The target is a phosphoesterase from a Planctomycetota bacterium, possibly a single domain of it: MGQIIGVLSDSHGRWQRTRAAITALASRGATRFVHLGDVGSEQVLDMFAGLEATVVFGNCDDEKPLHRYADFLGIEIKHPVGVVKCGDKRIGVTHGHLPEAIDFLLGEHVDYLLSGHSHEAHDQRVGSTRCMNPGALDRARRFTVLLLEPETGAAEWIEVDECDAL

The starting nanobody, numbered sequentially along the chain, is: QVQLVESGGGLVQAGGSLRLSCAASGRTRGINAMGWFRQAPGKEREFVAVVNSFSDYTDYAHSVKGRFTISRDNAKNTVYLQMNSLKPEDTAVYYCAVSYVGSDYGDFDYWGQGTQVTVSS

In silico complex, binder last:
């Protein structure tokens, strides 16, 4: 069974855009979500309440309050580096600001390494690992998220228009 | 497999200080966090402090904030707990624990044998 994962990053407090992104990903079949950090606020975390979601925090996050709030909401935290399994695939997750976390995941030969931080979507193979960035939901030319089916490698970047002005 | 060896416990007067150490050896690759827990007689084991291996993130139980400081020496695979302003209520066996990358946040996979801390009034 091929689960489809919605991958988001770098919301920087933009909770309305984050909600729109989740809706877009869910409408396309995502049943599990990963936020790669720079969440920016508790309101962004609220958008994941009740969903099967994993969060990693970024360099701009006020980690202690956000960790506590995510834990209160029951959101899975894999911080600052983690490995998530989807079928037989191992998915390394980290925000991208800690070189030692990147090096660790590459050394583990994970099938995917998901990171954010740069606000630039990318998809590049490094050795046996597919390194991907979903783009950002703030401070970017285009706001994008990633729809990924890890078992097949099918991937689509979804542009997210903010439905609300603010 | 990882081996965890705690040290630095002992008897101290209220208001005093102790520094606990926990040295990790064996399977040390992939340690994501090292932490301290404690168990007083007749009570459940409780969280004390944690530090991350990849970043400077730390967290503390409410009862020890401002008095205890956790730190690490990555070169020695060692975590420390500086305990200041000790109270009789801090009397417990203190356990070192490690969590690996891949475990759920807050879950600790392996535990040391513990070191006794006794604070006399």

All structures and binding outcomes here come from computer prediction, and none was measured in a lab.

What does Val101Tyr do to the nanobody's CDR3, where the valine rests against the target's Val81, Gly82 and Phe104? The mutant ranks far worse than the parent, which is the best design so far and here the starting one. The model cannot place it reliably on the target. Tyrosine's ring is probably too large for a spot that suits a short, branched side chain.

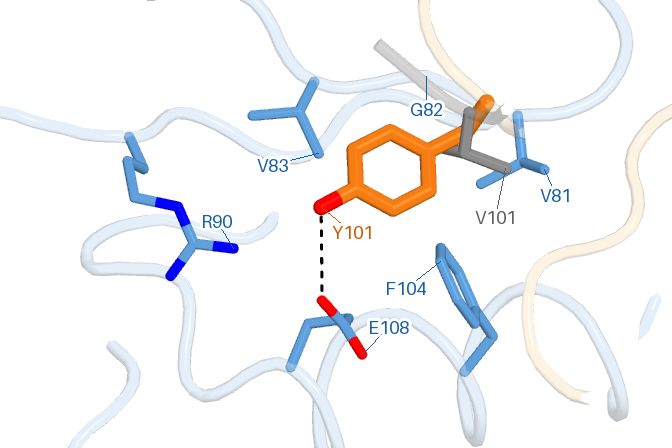
Val101Tyr near the target's Val81, Gly82 and Phe104, with the old side chain gray, the new one orange and target residues blue. Here and below, any dashes link polar atoms that lie close in one sampled model; only those that persist from model to model count as bonds in the text.

Can Val101Pro supply the same packing against the target's Val81, Gly82 and Phe104? The predicted loss is large, and no dependable pose emerges. Proline is close to valine in size, but its ring closes onto the backbone and may bend the loop away from this patch.

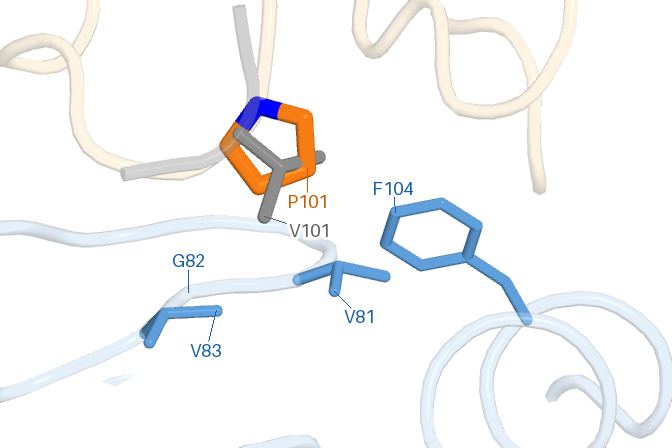
Val101Pro beside the target's Val81, Gly82, Val83 and Phe104.

How does Val101Asp fare, with a charge in place of the valine that meets the target's Val81, Gly82 and Phe104? It is less likely to bind, by the model, though the drop is smaller than with tyrosine or proline. Its placement is uncertain. Aspartate is roughly the right size, but shedding water to sit on a nonpolar surface is likely to be costly. Val101 stays.

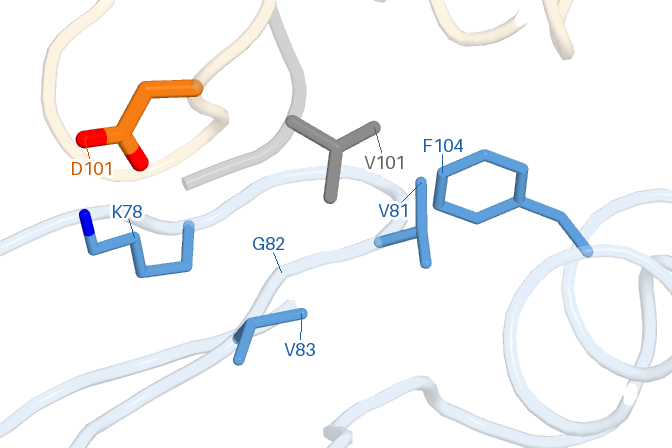
Val101Asp, laid onto the parent's pose, with the target's Lys78, Val81, Gly82 and Phe104.

What follows from Gly102Pro, at the neighboring CDR3 residue, whose backbone hydrogen-bonds to the target's Lys78? The mutant comes out far behind in the prediction and has no settled position on the target. Glycine allows many backbone shapes and proline very few, so the loop may be unable to follow its former path.

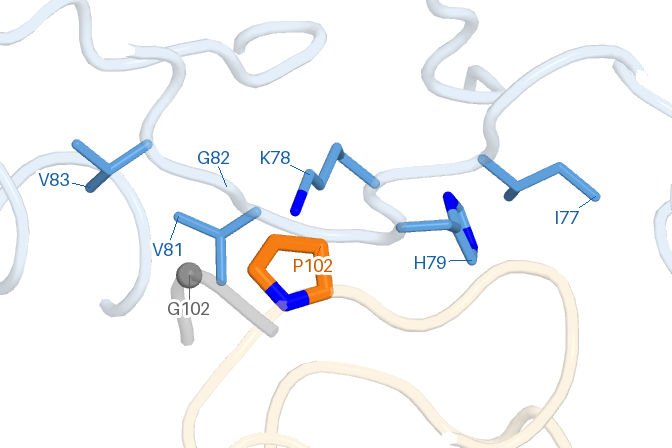
Gly102Pro, laid onto the parent's pose, near the target's Ile77, Lys78 and His79.

How do Asn32Phe, Val101Asp and Asp104Ser work together? In the parent, Asn32 of CDR1 hydrogen-bonds to the backbone of the target's His79, and Val101 covers the nonpolar patch. The binder's Asp104 forms a salt bridge with the target's Lys78 while lying near the like-charged Glu76. The mutant ranks worse, with no trustworthy pose. Val101Asp alone gives a similar predicted loss, so little can be concluded about the other two edits.

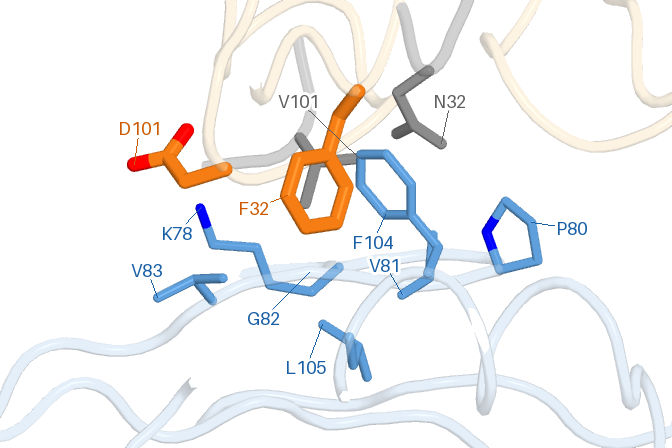
Val101Asp and Asn32Phe with the target's Pro80, Val81, Gly82 and Phe104.

What happens when Asn32Phe is joined by Phe54Tyr and Ser103Thr? Asn32 bonds to the target's His79 backbone, and Ser103 only grazes its Lys78. Phe54, in CDR2, nestles among the target's Pro80, Val81, Glu100, Ala101 and Phe104. The result is a large predicted loss, and the complex is too uncertain to read. Phenylalanine cannot make asparagine's side-chain hydrogen bond, and tyrosine's hydroxyl may crowd a snug site, but neither edit is tested alone.

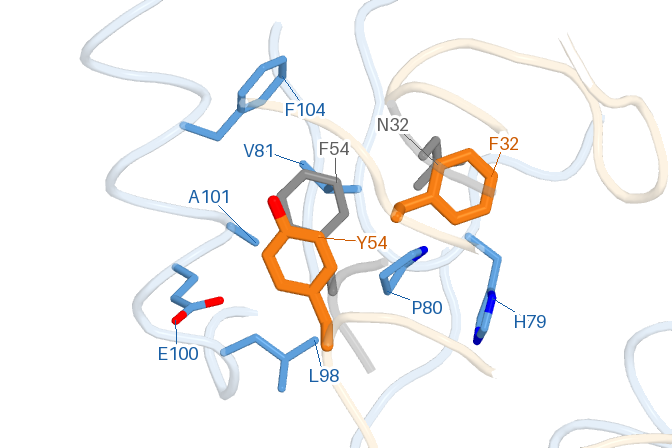
Phe54Tyr and Asn32Phe among the target's His79, Pro80, Val81, Ala101 and Phe104.

What is the effect of Arg29His, Gly102Asp and Ser103Trp? Arg29, in CDR1, lies on the target's Phe104, hydrogen-bonds to its backbone and forms a salt bridge with its Glu108. Gly102 and Ser103 both meet the target's Lys78. This mutant falls behind the parent in the prediction, and the model is unsure where it sits. Two larger side chains in a row might distort CDR3, though the blame cannot be divided among the edits.

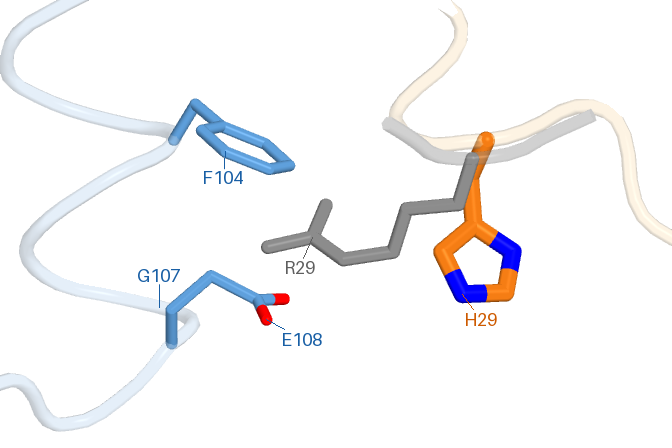
Arg29His, laid onto the parent's pose, beside the target's Phe104, Gly107 and Glu108.

Where do Tyr57Val, Asp59Glu and Gly102Ala take the design? In CDR2, Tyr57 leans on the target's Glu63, Lys64 and His67, while Asp59 has no lasting contact. Gly102 makes its backbone hydrogen bond to the target's Lys78. The mutant is far more likely to bind, by the model, and becomes the parent with all three edits.

Val57 makes no consistent contact, but Glu59 now packs against the target's Lys64 and forms a salt bridge with it. Ala102 only brushes the target's Lys78, and the binder's Tyr105 adds packing on the target's His79. Removing the tyrosine at 57 may let the acid reach the lysine, and alanine may steady CDR3, but no edit can take the credit alone.

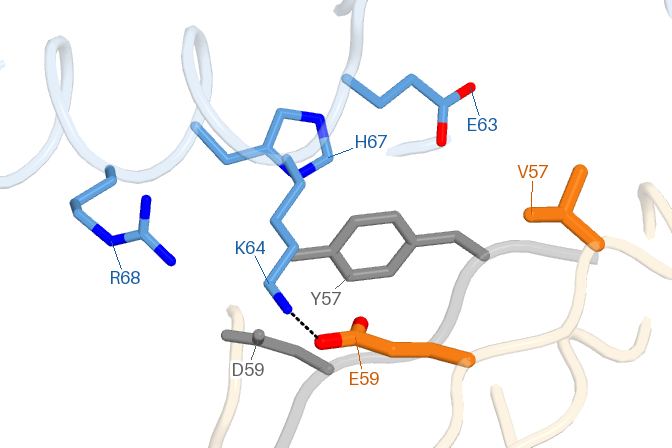
Tyr57Val and Asp59Glu facing the target's Glu63, Lys64 and His67.

Does Ser55Thr matter, given that it adds just a methyl group to the CDR2 serine touching the target's Leu98? It ranks far worse than the new parent and yields no reliable pose. Extra carbon beside a leucine might seem welcome, but the space may be tight, or a branched side chain may disfavor the loop's turn. Ser55 is retained.

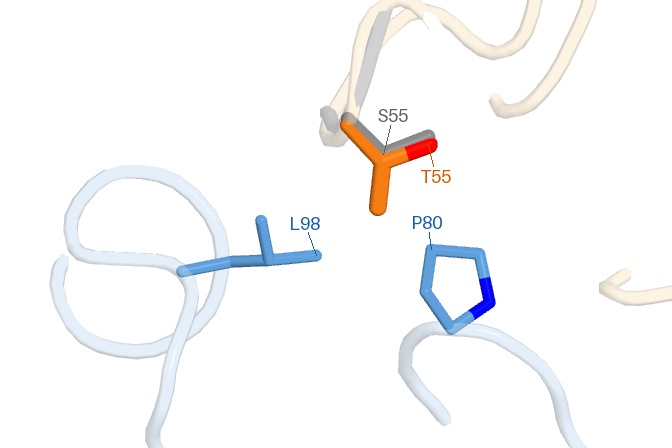
Ser55Thr, laid onto the parent's pose, with the target's Pro80 and Leu98.

What does Arg29Thr do, at the residue that packs on the target's Phe104, bonds to its backbone and pairs with its Glu108? The prediction is essentially unchanged, and the parent keeps Arg29. Threonine barely reaches either target residue. The arginine's contacts therefore seem to be worth little overall, perhaps because pinning down a long, flexible side chain costs about as much as they return.

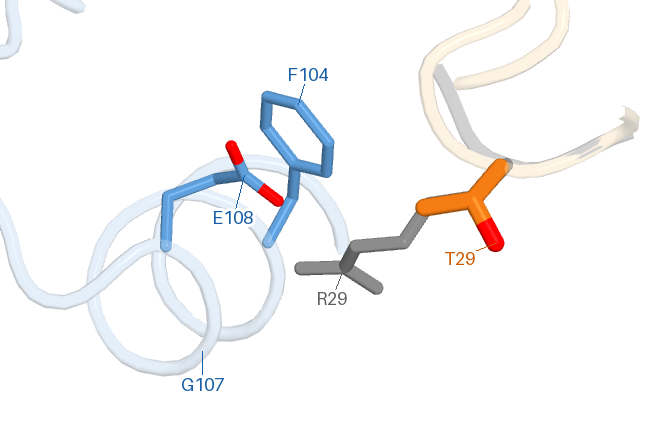
Arg29Thr next to the target's Phe104, Gly107 and Glu108.

How does Asn32Leu perform in place of the asparagine that hydrogen-bonds to the target's His79 backbone? This mutant is much less likely to bind, by the model, which finds no convincing placement for it. Leucine is similar in shape but has no polar group on its side chain, which suggests that the hydrogen bond matters. Both earlier mutants with phenylalanine here also rank worse, although they carry other edits.

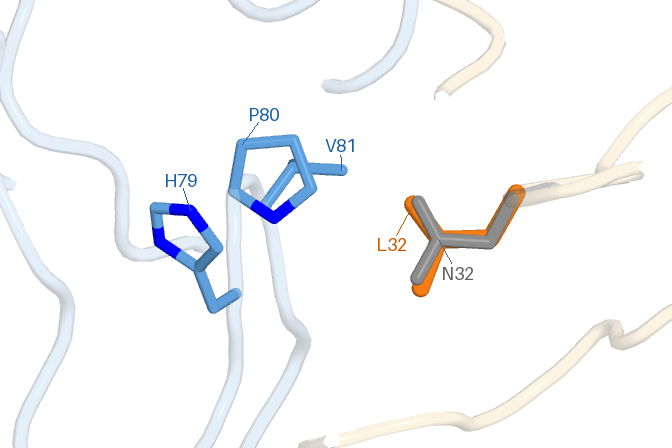
Asn32Leu, laid onto the parent's pose, near the target's His79, Pro80 and Val81.

What comes of combining Arg29Gln, Asn52Gly and Val57Tyr? Arg29 engages the target's Phe104 and Glu108, Asn52 of CDR2 rests on its Pro80, and Val57 has no steady partner. A large predicted loss follows, with the pose left in doubt. Since threonine is tolerated at 29, suspicion falls more on the lost packing at 52 or the returning tyrosine at 57, but the causes are not separated.

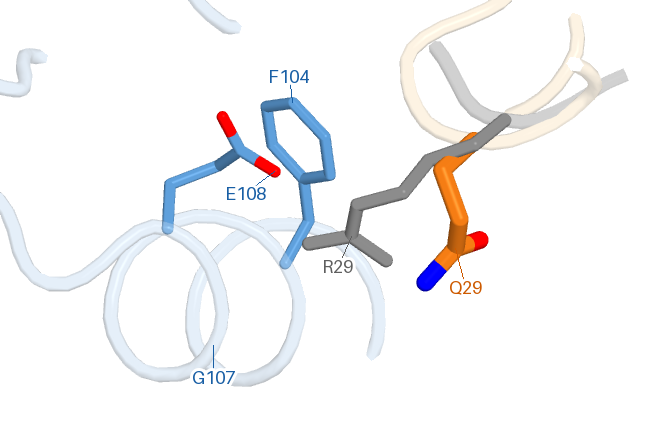
Arg29Gln beside the target's Phe104, Gly107 and Glu108.

Does Ala102Glu alter the picture, putting an acid where alanine lightly touches the target's Lys78? It ranks about level with the parent, so Ala102 stays. The backbones of Glu102 and Ser103 hydrogen-bond to that lysine, and the binder's Asp104 forms a salt bridge with it. Elsewhere, the binder's Lys65 comes close to the target's like-charged Lys64. That repulsion may offset the new bonds, or bonds to Lys78 may simply add little.

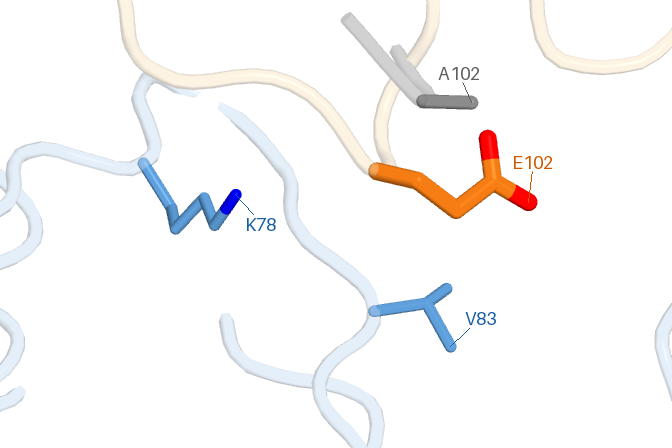
Ala102Glu with the target's Lys78 and Val83.

What about Glu59Asp, which shortens the side chain that packs and pairs with the target's Lys64? The mutant comes out ahead in the prediction and becomes the parent. Aspartate keeps both the packing and the salt bridge, so the contacts do not explain the gain, although a shorter side chain may lose less freedom on binding. This edit restores the starting residue, which shows that the earlier improvement does not need glutamate. With Val57 and Ala102 present, Asp59 makes a contact it lacks in the starting design.

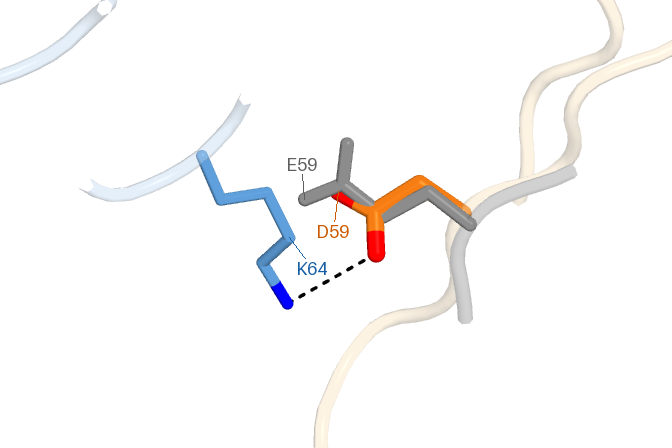
Glu59Asp opposite the target's Lys64.

How does the design respond to Asp59Gln, a neutral amide replacing the acid paired with the target's Lys64? It ranks far worse. Gln59 leaves that lysine and only skims the target's Glu63. In CDR3, Ala102 gains a backbone hydrogen bond to the target's Lys78 and Tyr105 gains one to its Ile77, but these do not compensate. Glutamine is nearly the size of glutamate, which keeps the salt bridge, so the missing charge is the likely cause. Asp59 remains.

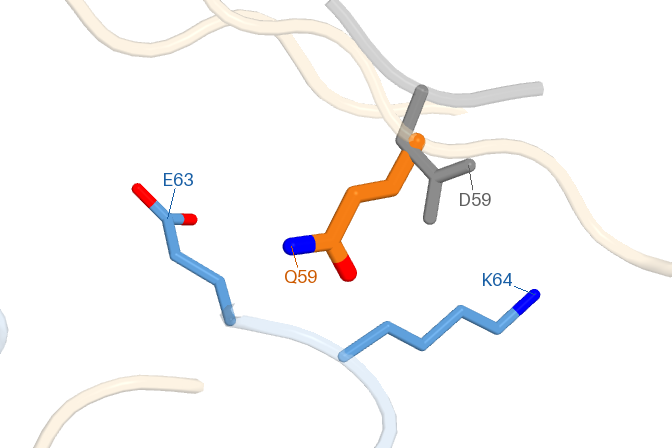
Asp59Gln near the target's Glu63 and Lys64.

What does Tyr105Lys do to CDR3, where the tyrosine lies against the target's His67, Ile77 and His79? The model gives the mutant a much lower chance of binding and cannot settle on a pose. A thin, charged chain is probably a poor substitute for a flat ring among histidines and an isoleucine.

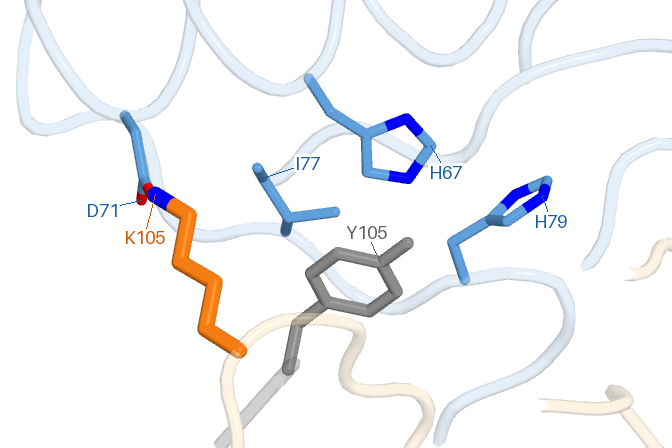
Tyr105Lys, laid onto the parent's pose, with the target's His67, Asp71, Ile77 and His79.

How do Arg29Ile, Asn52His and Ser103Arg fare as a set? The old residues meet the target at Phe104 and Glu108, at Pro80, and faintly at Lys78, respectively. The mutant lands far behind in the prediction, without a credible pose. Histidine may be too bulky against the target's Pro80, and arginine would bring positive charge near its Lys78. Either could contribute, as could the isoleucine.

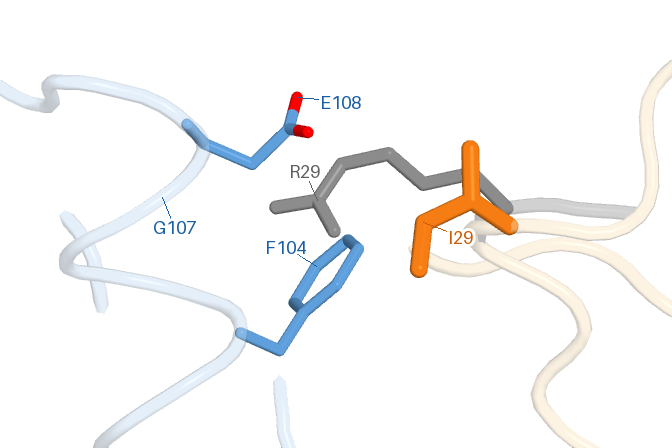
Arg29Ile, laid onto the parent's pose, beside the target's Phe104, Gly107 and Glu108.

What is the result of Ser103Pro, at a CDR3 residue in only glancing contact with the target's Lys78? It brings a large predicted loss and an unresolved pose. So slight a contact hardly accounts for this. As at 101 and 102, proline probably disturbs the shape of the loop that presents Val101 and Tyr105.

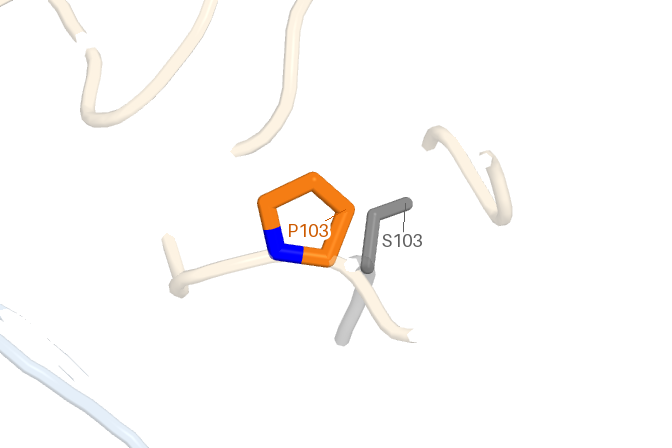
Ser103Pro, with no target residue close enough to be drawn.

The best design overall is the parent produced by Glu59Asp, which differs from the start only by Tyr57Val and Gly102Ala. It ranks far better than the start, and its predicted interface is moderately confident. Its sequence is: QVQLVESGGGLVQAGGSLRLSCAASGRTRGINAMGWFRQAPGKEREFVAVVNSFSDVTDYAHSVKGRFTISRDNAKNTVYLQMNSLKPEDTAVYYCAVSYVASDYGDFDYWGQGTQVTVSS

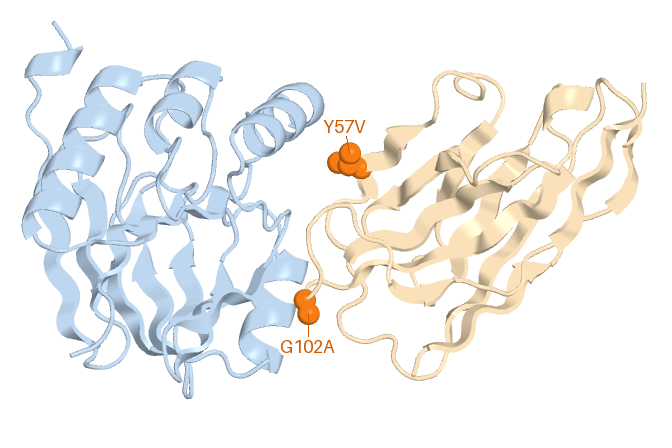
The whole final complex, with the target pale blue, the binder pale orange and the side chains that differ from the start as orange spheres.

For this target, the predictions favor a compact nonpolar residue at binder position 101, against the target's Val81, Gly82 and Phe104, and a tyrosine at 105, against its His67, Ile77 and His79. They favor a hydrogen-bonding asparagine at 32 for the target's His79 backbone, a small serine at 55 beside its Leu98, and an acid at 59 for its Lys64, with aspartate ahead of glutamate. The binder's Phe54 and Asn52 complete the packing around the target's Pro80, though neither is tested alone. Valine at 57 and alanine at 102 are favored as a pair.

The model is more relaxed about Arg29, which can become threonine, and extra bonds to the target's Lys78 bring no clear predicted gain. It disfavors proline at binder positions 101 to 103, a large ring or an acid at 101, leucine at 32, added bulk at 55, lysine at 105 and loss of the negative charge at 59.